The starting design was an antibody Fv set against a glutaredoxin domain-containing protein from the fungal group leotiomyceta. All structures and binding outcomes described here were computed, and none was measured.

Target: MVPEARSGRNEVARLGTPTQKKTATISFLRHFFTRAPSPATMSATKTKVQSIIDENPVAVFSKSYCPYCRQAKELLSQSGAKFYAIELDQVDDGSAIQSTLGEMTGQTTVPNIFIAKEHIGGNSDLQAKKNNLKTLLKDAGAL

Starting design: VH: EVQLQESGPSLVKPSQTLSLTCSVTGDLVSVDLWSWIRKFPGNKLEYMGYITTFGNTNYHPSLKSRISITRDTSKNQYYLQLNSVTTEDTATYYCASNSVGVWGAGTTVTVSS VL: DIVLTQSPATLSVTPGDSVSLSCRASQSVDGFLHWYQQKSHESPRLLIKYSSELQSGIPSRFSGSGSGTDFTLSINSVETEDFGMYFCQQNYDRSRTFGGGTKLEIK

The predicted pose of the binder on its target:
């Protein structure tokens, strides 16, 4: 039985017009055919993903039905972390976010975890850091 | 338009280190995931590894002990280092952009005495 | 590693024929499967991304379908410029493996 972890508030909803901090070129981002938005939405999706990562000491891209996502959230909660989780199966742009994460990180799977703006990886990567996790969270300002 | 160009030696001796550079124009190295891929004689492709927008690297398990991928965002370049090469490392080496699917022209590296 | 198995290994056709190339994954890659073409003495060219999304500049005679473990690249009315190697590639997991390729050659 995967224990549920408390998720943080969805801070993404209060972000107005995304800041284009990572878009330094006029190159087109390719849209994702069956799950992909238009090129303009792709640029906005990348900005949204980066904003979530930048604004939250711990960010967990998740799906509500995923047992590994629950395990990751549980470890974070047991370590005392404040974390933000977005459930990609429960938002309209979830598929676009997932594809964008794959383009940015090489990881398309959930959970997809960031601490202090650094890509941690998935549940197995987080569990592998268990003995050092409280130090990592303290340094990130997540405790 | 994104363009990638590989540069480096075409001949390397066994046990030496292969070092290649990928120069990128039309996009910033800091904003994409960048790959090294090689094609062996016989048309087999191997995904060697990548460096992400976050600077994280991931390597093919068979290469993990001898491969390093790095980048220099000020020069808009990224690099492959493959240590302790053998004749089995003879291949055409490509750099590639993940987001637009553009590959460099490739550089053929022969490992021979 | 996720293994991608392409079949057939070689496909001999006459220009004008319609063909389908198969790629099967050893485990689900959802829709994170891409198709490349490589002609002699050229670098690979992306044809289809995310199973079925036609890359800009690629002729509409190319199409892709499938999800999970079974994927198909279709070429409607093969032209002489289409002969060469075709590779599938998954980026669902970090191994980002390629299939062994299908050689499309003139009969």

The prefixes H: and L: mark the binder's heavy and light chains, numbered sequentially, while unprefixed residues belong to the target. In CDR-H2, H:Phe54 lay against Ile53, Met104, Thr105, Phe114 and His119, and H:Thr53 and H:Asn56 hydrogen-bonded to the target's backbone. H:Leu33 rested on Thr105. From the light chain, L:Tyr50 hydrogen-bonded to Glu103, L:Phe32 and L:Tyr92 met Thr108, and L:Arg94 formed a salt bridge with Asp125.

The first variant changed H:serine 30 to glutamate, L:phenylalanine 32 to serine and L:tyrosine 50 to glutamate; predicted binding dropped. No reliable pose emerged. H:Ser30 had made no steady contact, but L:Phe32 had covered Gln98, Ser99 and Thr108. Losing two rings and placing an acid near Glu103 were plausible costs, though their effects could not be separated.

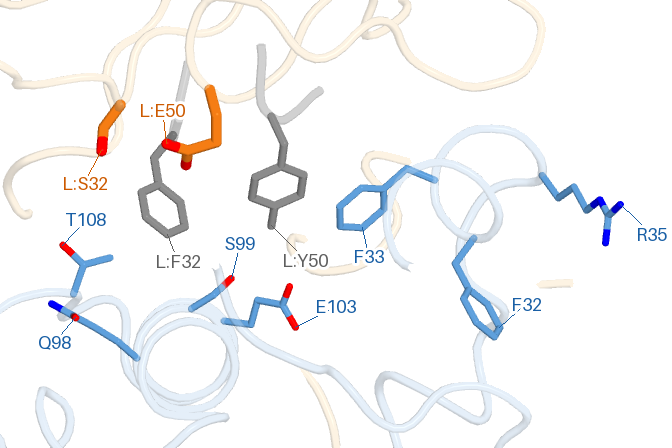
L:Phe32 to serine and L:Tyr50 to glutamate near Gln98, Ser99, Glu103 and Thr108, with old side chains gray, new ones orange and target residues blue. The close-ups each come from a single predicted structure, whose polar contacts are dashed; the description keeps to bonds found in a majority of the models.

Next, L:tyrosine 50 to serine, L:serine 56 to arginine and L:tyrosine 92 to phenylalanine were examined together. Modelled binding was essentially unaffected. L:Ser50 gave up the bond to Glu103 and only grazed Ser99, while L:Phe92 retained the tyrosine's contacts with Thr108 and Thr109. In the shifted pose, L:Arg56 bonded to the Ala36 backbone and L:Lys49 paired with Glu103, perhaps offsetting the loss. The starting design was retained.

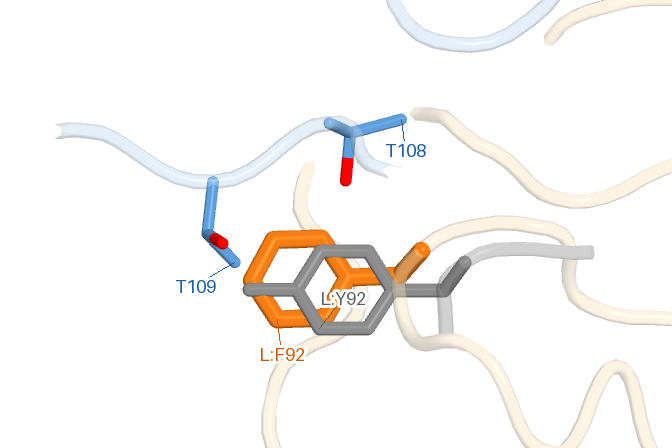
L:Tyr92 to phenylalanine, with Thr108 and Thr109.

With L:glutamine 55 to tyrosine, predicted affinity was maintained. The pose moved, but neither side chain at this CDR-L2 position made steady contact with the target. The mutation was set aside.

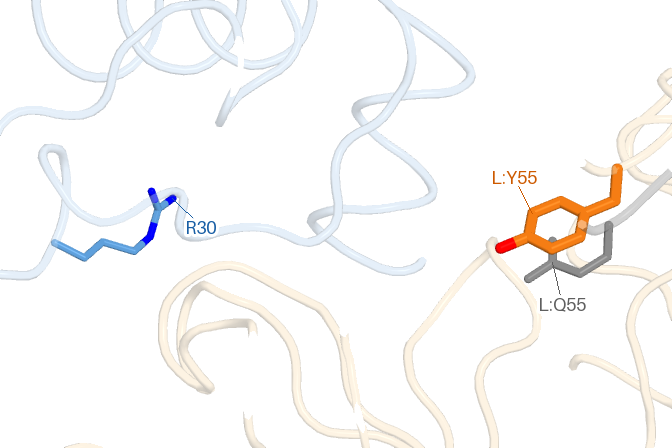
L:Gln55 to tyrosine, with Arg30.

Another variant changed H:threonine 53 to isoleucine; binding rose, according to the model. Threonine had hydrogen-bonded to the Met104 backbone, whereas isoleucine packed against that residue in an adjusted pose. Nonpolar contact with the methionine was apparently worth more than those bonds. This became the best design so far.

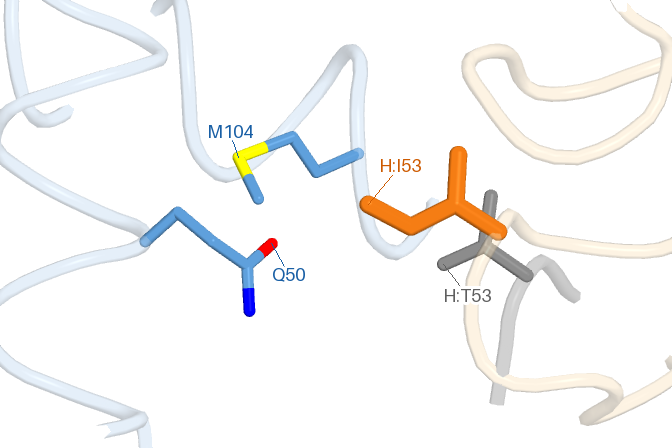
H:Thr53 to isoleucine, with Gln50 and Met104.

On that background, L:phenylalanine 32, L:glutamate 53 and L:glutamine 55 were each changed to tyrosine. Predicted binding was enhanced. As the pose shifted, position 32 kept Thr108 but lost Gln98, L:Tyr53 gained a glancing contact with Arg35, and L:Tyr55 remained unengaged. These small differences did not explain the gain or single out one mutation. All three were carried forward.

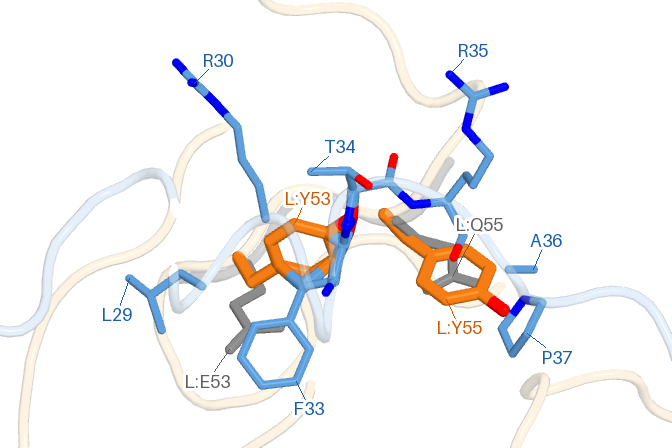
L:Glu53 and L:Gln55 to tyrosine near the target's Leu29 to Pro37, with the old binder laid onto the new pose.

For H:leucine 33 to glycine, computed affinity worsened sharply. This CDR-H1 leucine had lightly touched the whole stretch from Gly102 to Gly106, and without it the model found no dependable placement. Glycine may have left a gap or loosened the loop, so light contact was a poor guide to importance. Leucine stayed.

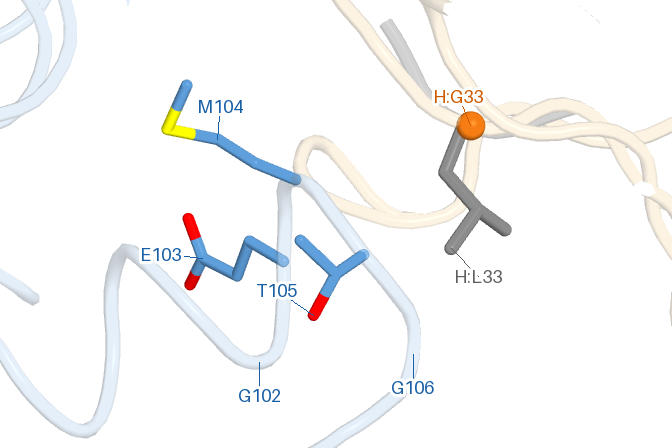
H:Leu33 to glycine beside Gly102 to Gly106, with the variant laid onto the earlier design's pose.

The following variant changed L:tyrosine 50 to threonine; modelled binding fell. Tyrosine had packed against Ser99 and hydrogen-bonded to Glu103, but threonine merely brushed Ser99 in a shifted pose. A short hydroxyl side chain probably lacked the reach to do both. Serine had lost the same bond without a net penalty, but alongside other mutations that could have compensated. Tyrosine was kept.

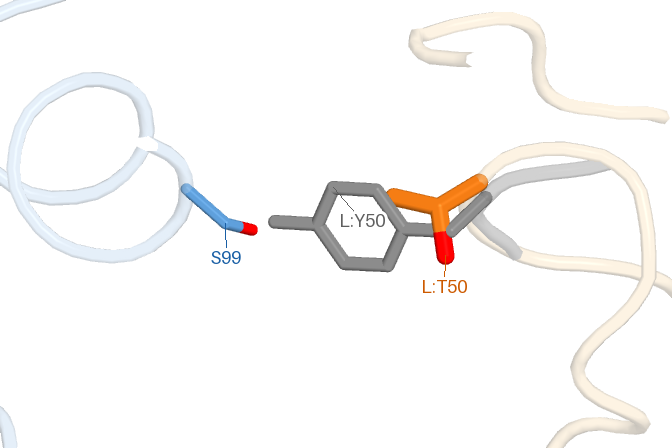
L:Tyr50 to threonine beside Ser99, with the old binder laid onto the new pose.

H:isoleucine 53 to leucine was then examined. Expected binding was strengthened. Both isomers packed against Met104, so the contacts alone did not account for the difference. Leucine branches farther from the backbone and may have fitted more comfortably as the pose adjusted. It joined the best design so far.

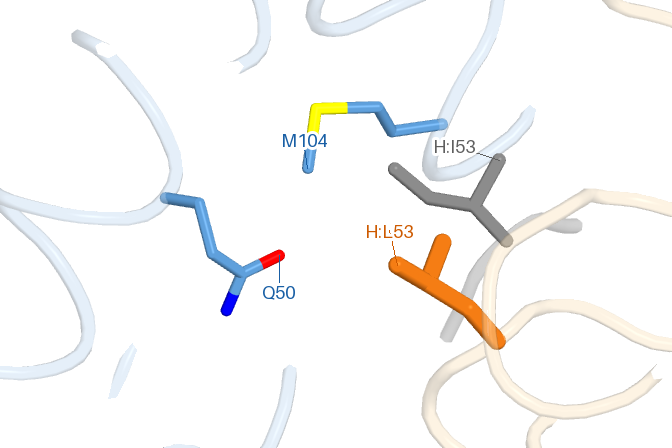
H:Ile53 to leucine, with Gln50 and Met104.

With L:arginine 96 to phenylalanine, predicted affinity improved. In CDR-L3, a hydrogen bond to the Gly102 backbone gave way to a ring lying against Gly106. The pose shifted, H:Leu33 gained packing against Glu103, and L:Arg94 both packed against Gly106 and formed a backbone hydrogen bond with it. Glycine leaves its backbone exposed to a flat ring, and the exchange may also have avoided burying a charge. The mutation was adopted.

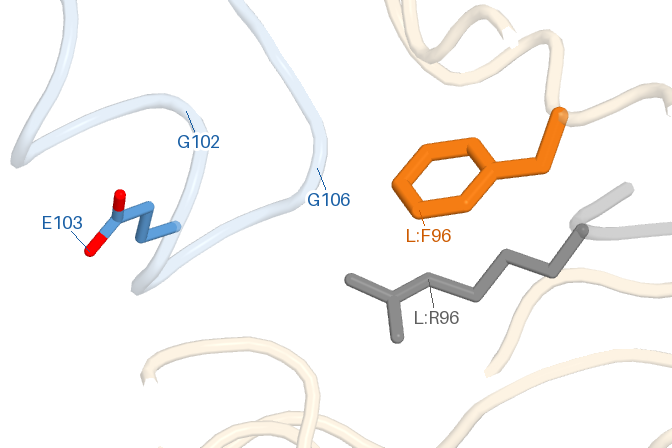
L:Arg96 to phenylalanine, with Gly102, Glu103 and Gly106.

A framework mutation changed L:lysine 49 to tyrosine; binding dropped steeply in the model. Lysine had formed a salt bridge with Glu103, whereas tyrosine packed against Pro37 and bonded to its backbone. In the altered pose, L:Tyr53 lost contacts it had by then made with Ser38 and Pro39, and L:Arg94 lost its bond to Gly106. The new contacts seemed a poor substitute for the charge pair, and lysine was retained.

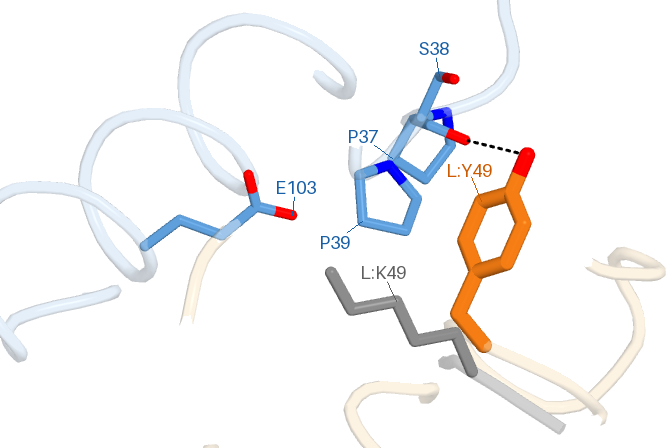
L:Lys49 to tyrosine, with Pro37, Ser38, Pro39 and Glu103.

L:tyrosine 92 to histidine was examined next. Computed binding was little affected. Packing against Thr109 gave way to a faint contact with Thr108, and the shifted L:Tyr53 again left Ser38 and Pro39. Together with the earlier phenylalanine variant, this suggested that position 92 tolerated different rings. The best design so far was unchanged.

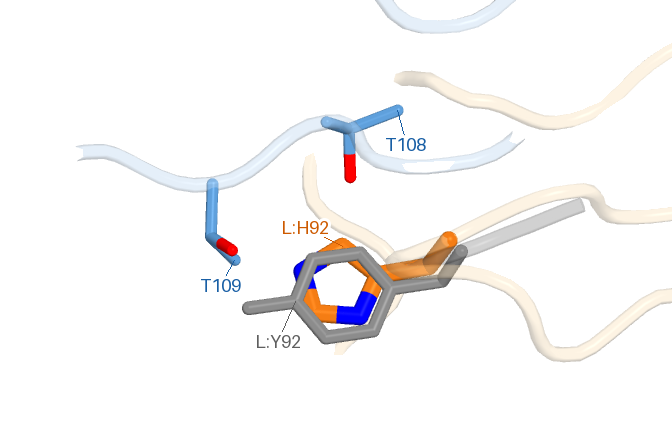
L:Tyr92 to histidine, with Thr108 and Thr109.

For H:phenylalanine 54 to isoleucine, predicted affinity worsened greatly. The ring had spanned Ile53, Met104, Thr105, Phe114 and His119, and its replacement yielded no reliable complex. Isoleucine is also hydrophobic, so this patch probably required the size and flat shape of an aromatic ring. Phenylalanine stayed.

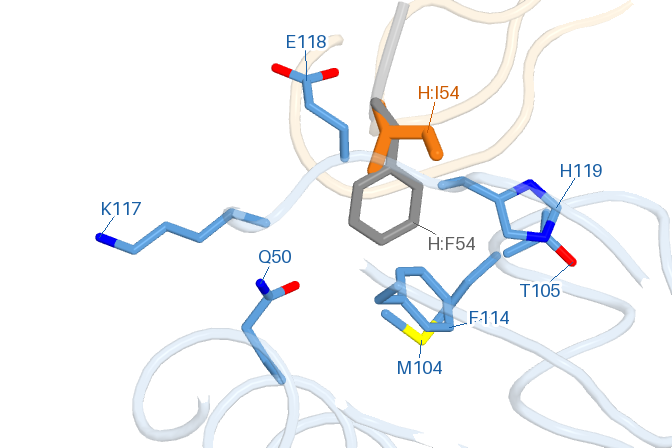
H:Phe54 to isoleucine near Met104, Thr105, Phe114 and His119, with the variant laid onto the earlier design's pose.

One variant returned L:tyrosine 53 to glutamate; modelled binding held steady. Tyrosine had lain against Ala36, Ser38 and Pro39, while glutamate made no lasting contact, and H:Leu33 slipped off Thr105 as the pose moved. The tyrosine's packing therefore appeared to contribute little in this background. The reversion was not adopted.

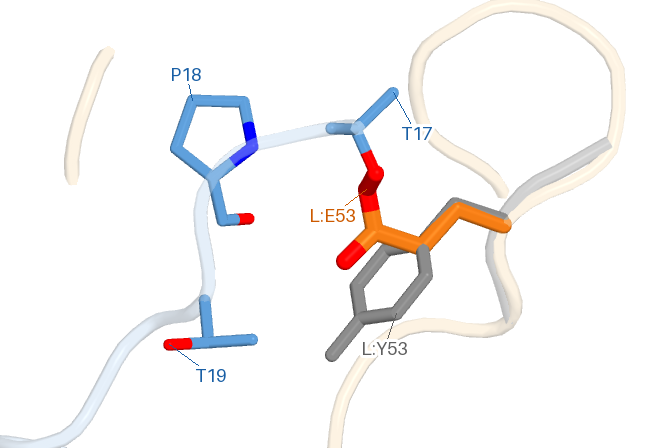
L:Tyr53 to glutamate, with Thr17, Pro18 and Thr19, and the old binder laid onto the new pose.

L:arginine 94 to leucine was also examined. Predicted binding was greatly diminished. In the shifted pose, leucine still packed against Gly106, but the backbone bond to that residue, the packing against Gln107 and the salt bridge with Asp125 were gone. Unlike the arginine at position 96, this one had an acidic partner, which may explain why a nonpolar replacement fared so differently. Arginine was kept.

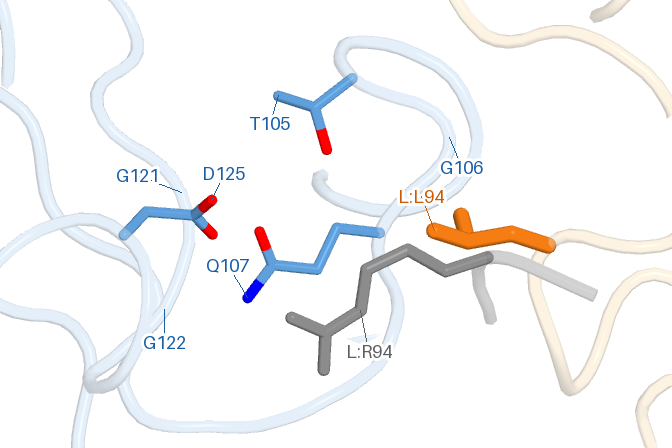
L:Arg94 to leucine, with Gly106, Gln107 and Asp125.

With H:phenylalanine 54 to leucine, L:tyrosine 32 to methionine and L:leucine 54 to methionine combined, expected affinity was much worse. No credible pose remained. L:Tyr32 had packed against Ser99 and Thr108, while L:Leu54 had no steady contact. Given the isoleucine result, losing the H:Phe54 ring was a likely cause, although this variant did not isolate it. None of the three was kept.

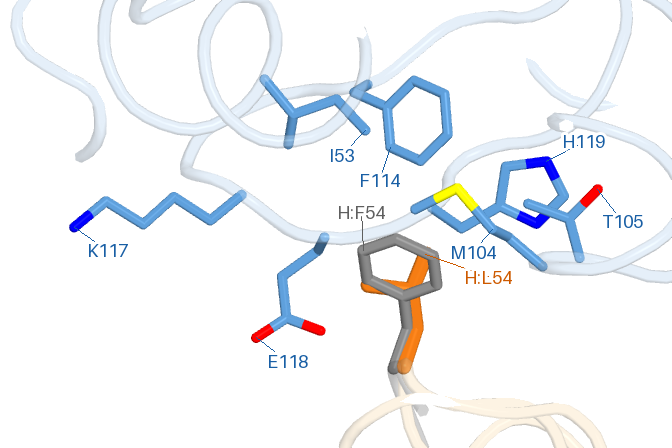
H:Phe54 to leucine near Ile53, Met104, Thr105, Phe114 and His119, with the variant laid onto the earlier design's pose.

The best design overall carried H:Leu53, L:Tyr32, L:Tyr53, L:Tyr55 and L:Phe96. Its interface was modelled with confidence, and it was predicted to bind far better than the starting design.

Final design: VH: EVQLQESGPSLVKPSQTLSLTCSVTGDLVSVDLWSWIRKFPGNKLEYMGYITLFGNTNYHPSLKSRISITRDTSKNQYYLQLNSVTTEDTATYYCASNSVGVWGAGTTVTVSS VL: DIVLTQSPATLSVTPGDSVSLSCRASQSVDGYLHWYQQKSHESPRLLIKYSSYLYSGIPSRFSGSGSGTDFTLSINSVETEDFGMYFCQQNYDRSFTFGGGTKLEIK

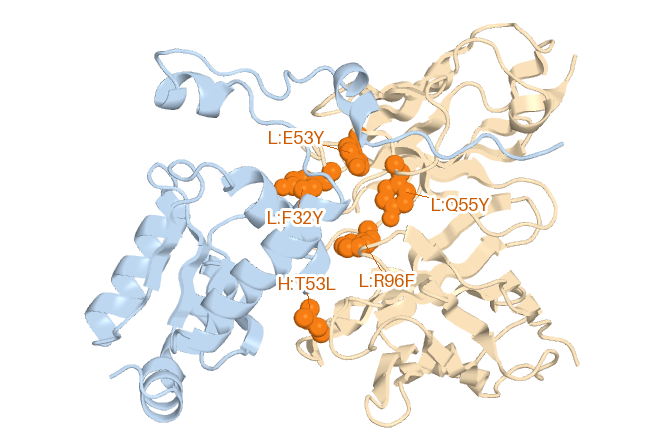
The whole final complex, with the target pale blue, the binder pale orange and side chains that differ from the start shown as orange spheres.

Against this target, the predictions favored close packing from Gly102 to Gly106, supported by charge pairs. The preferred binder had an aromatic H:Phe54 on the patch around Met104 and Phe114, a nonpolar leucine at H:53 against Met104, H:Leu33 beside Glu103 and Thr105, and the L:Phe96 ring on Gly106. Positive side chains suited the target's acids, with L:Lys49 facing Glu103 and L:Arg94 facing Asp125, and L:Tyr50 offered the reach to engage both Ser99 and Glu103. There was more latitude at L:53, L:55 and L:92. The changes to avoid, by the same predictions, were replacing the H:54 ring with an aliphatic side chain, stripping H:33 to glycine, shortening L:Tyr50 without compensation and giving up either salt bridge.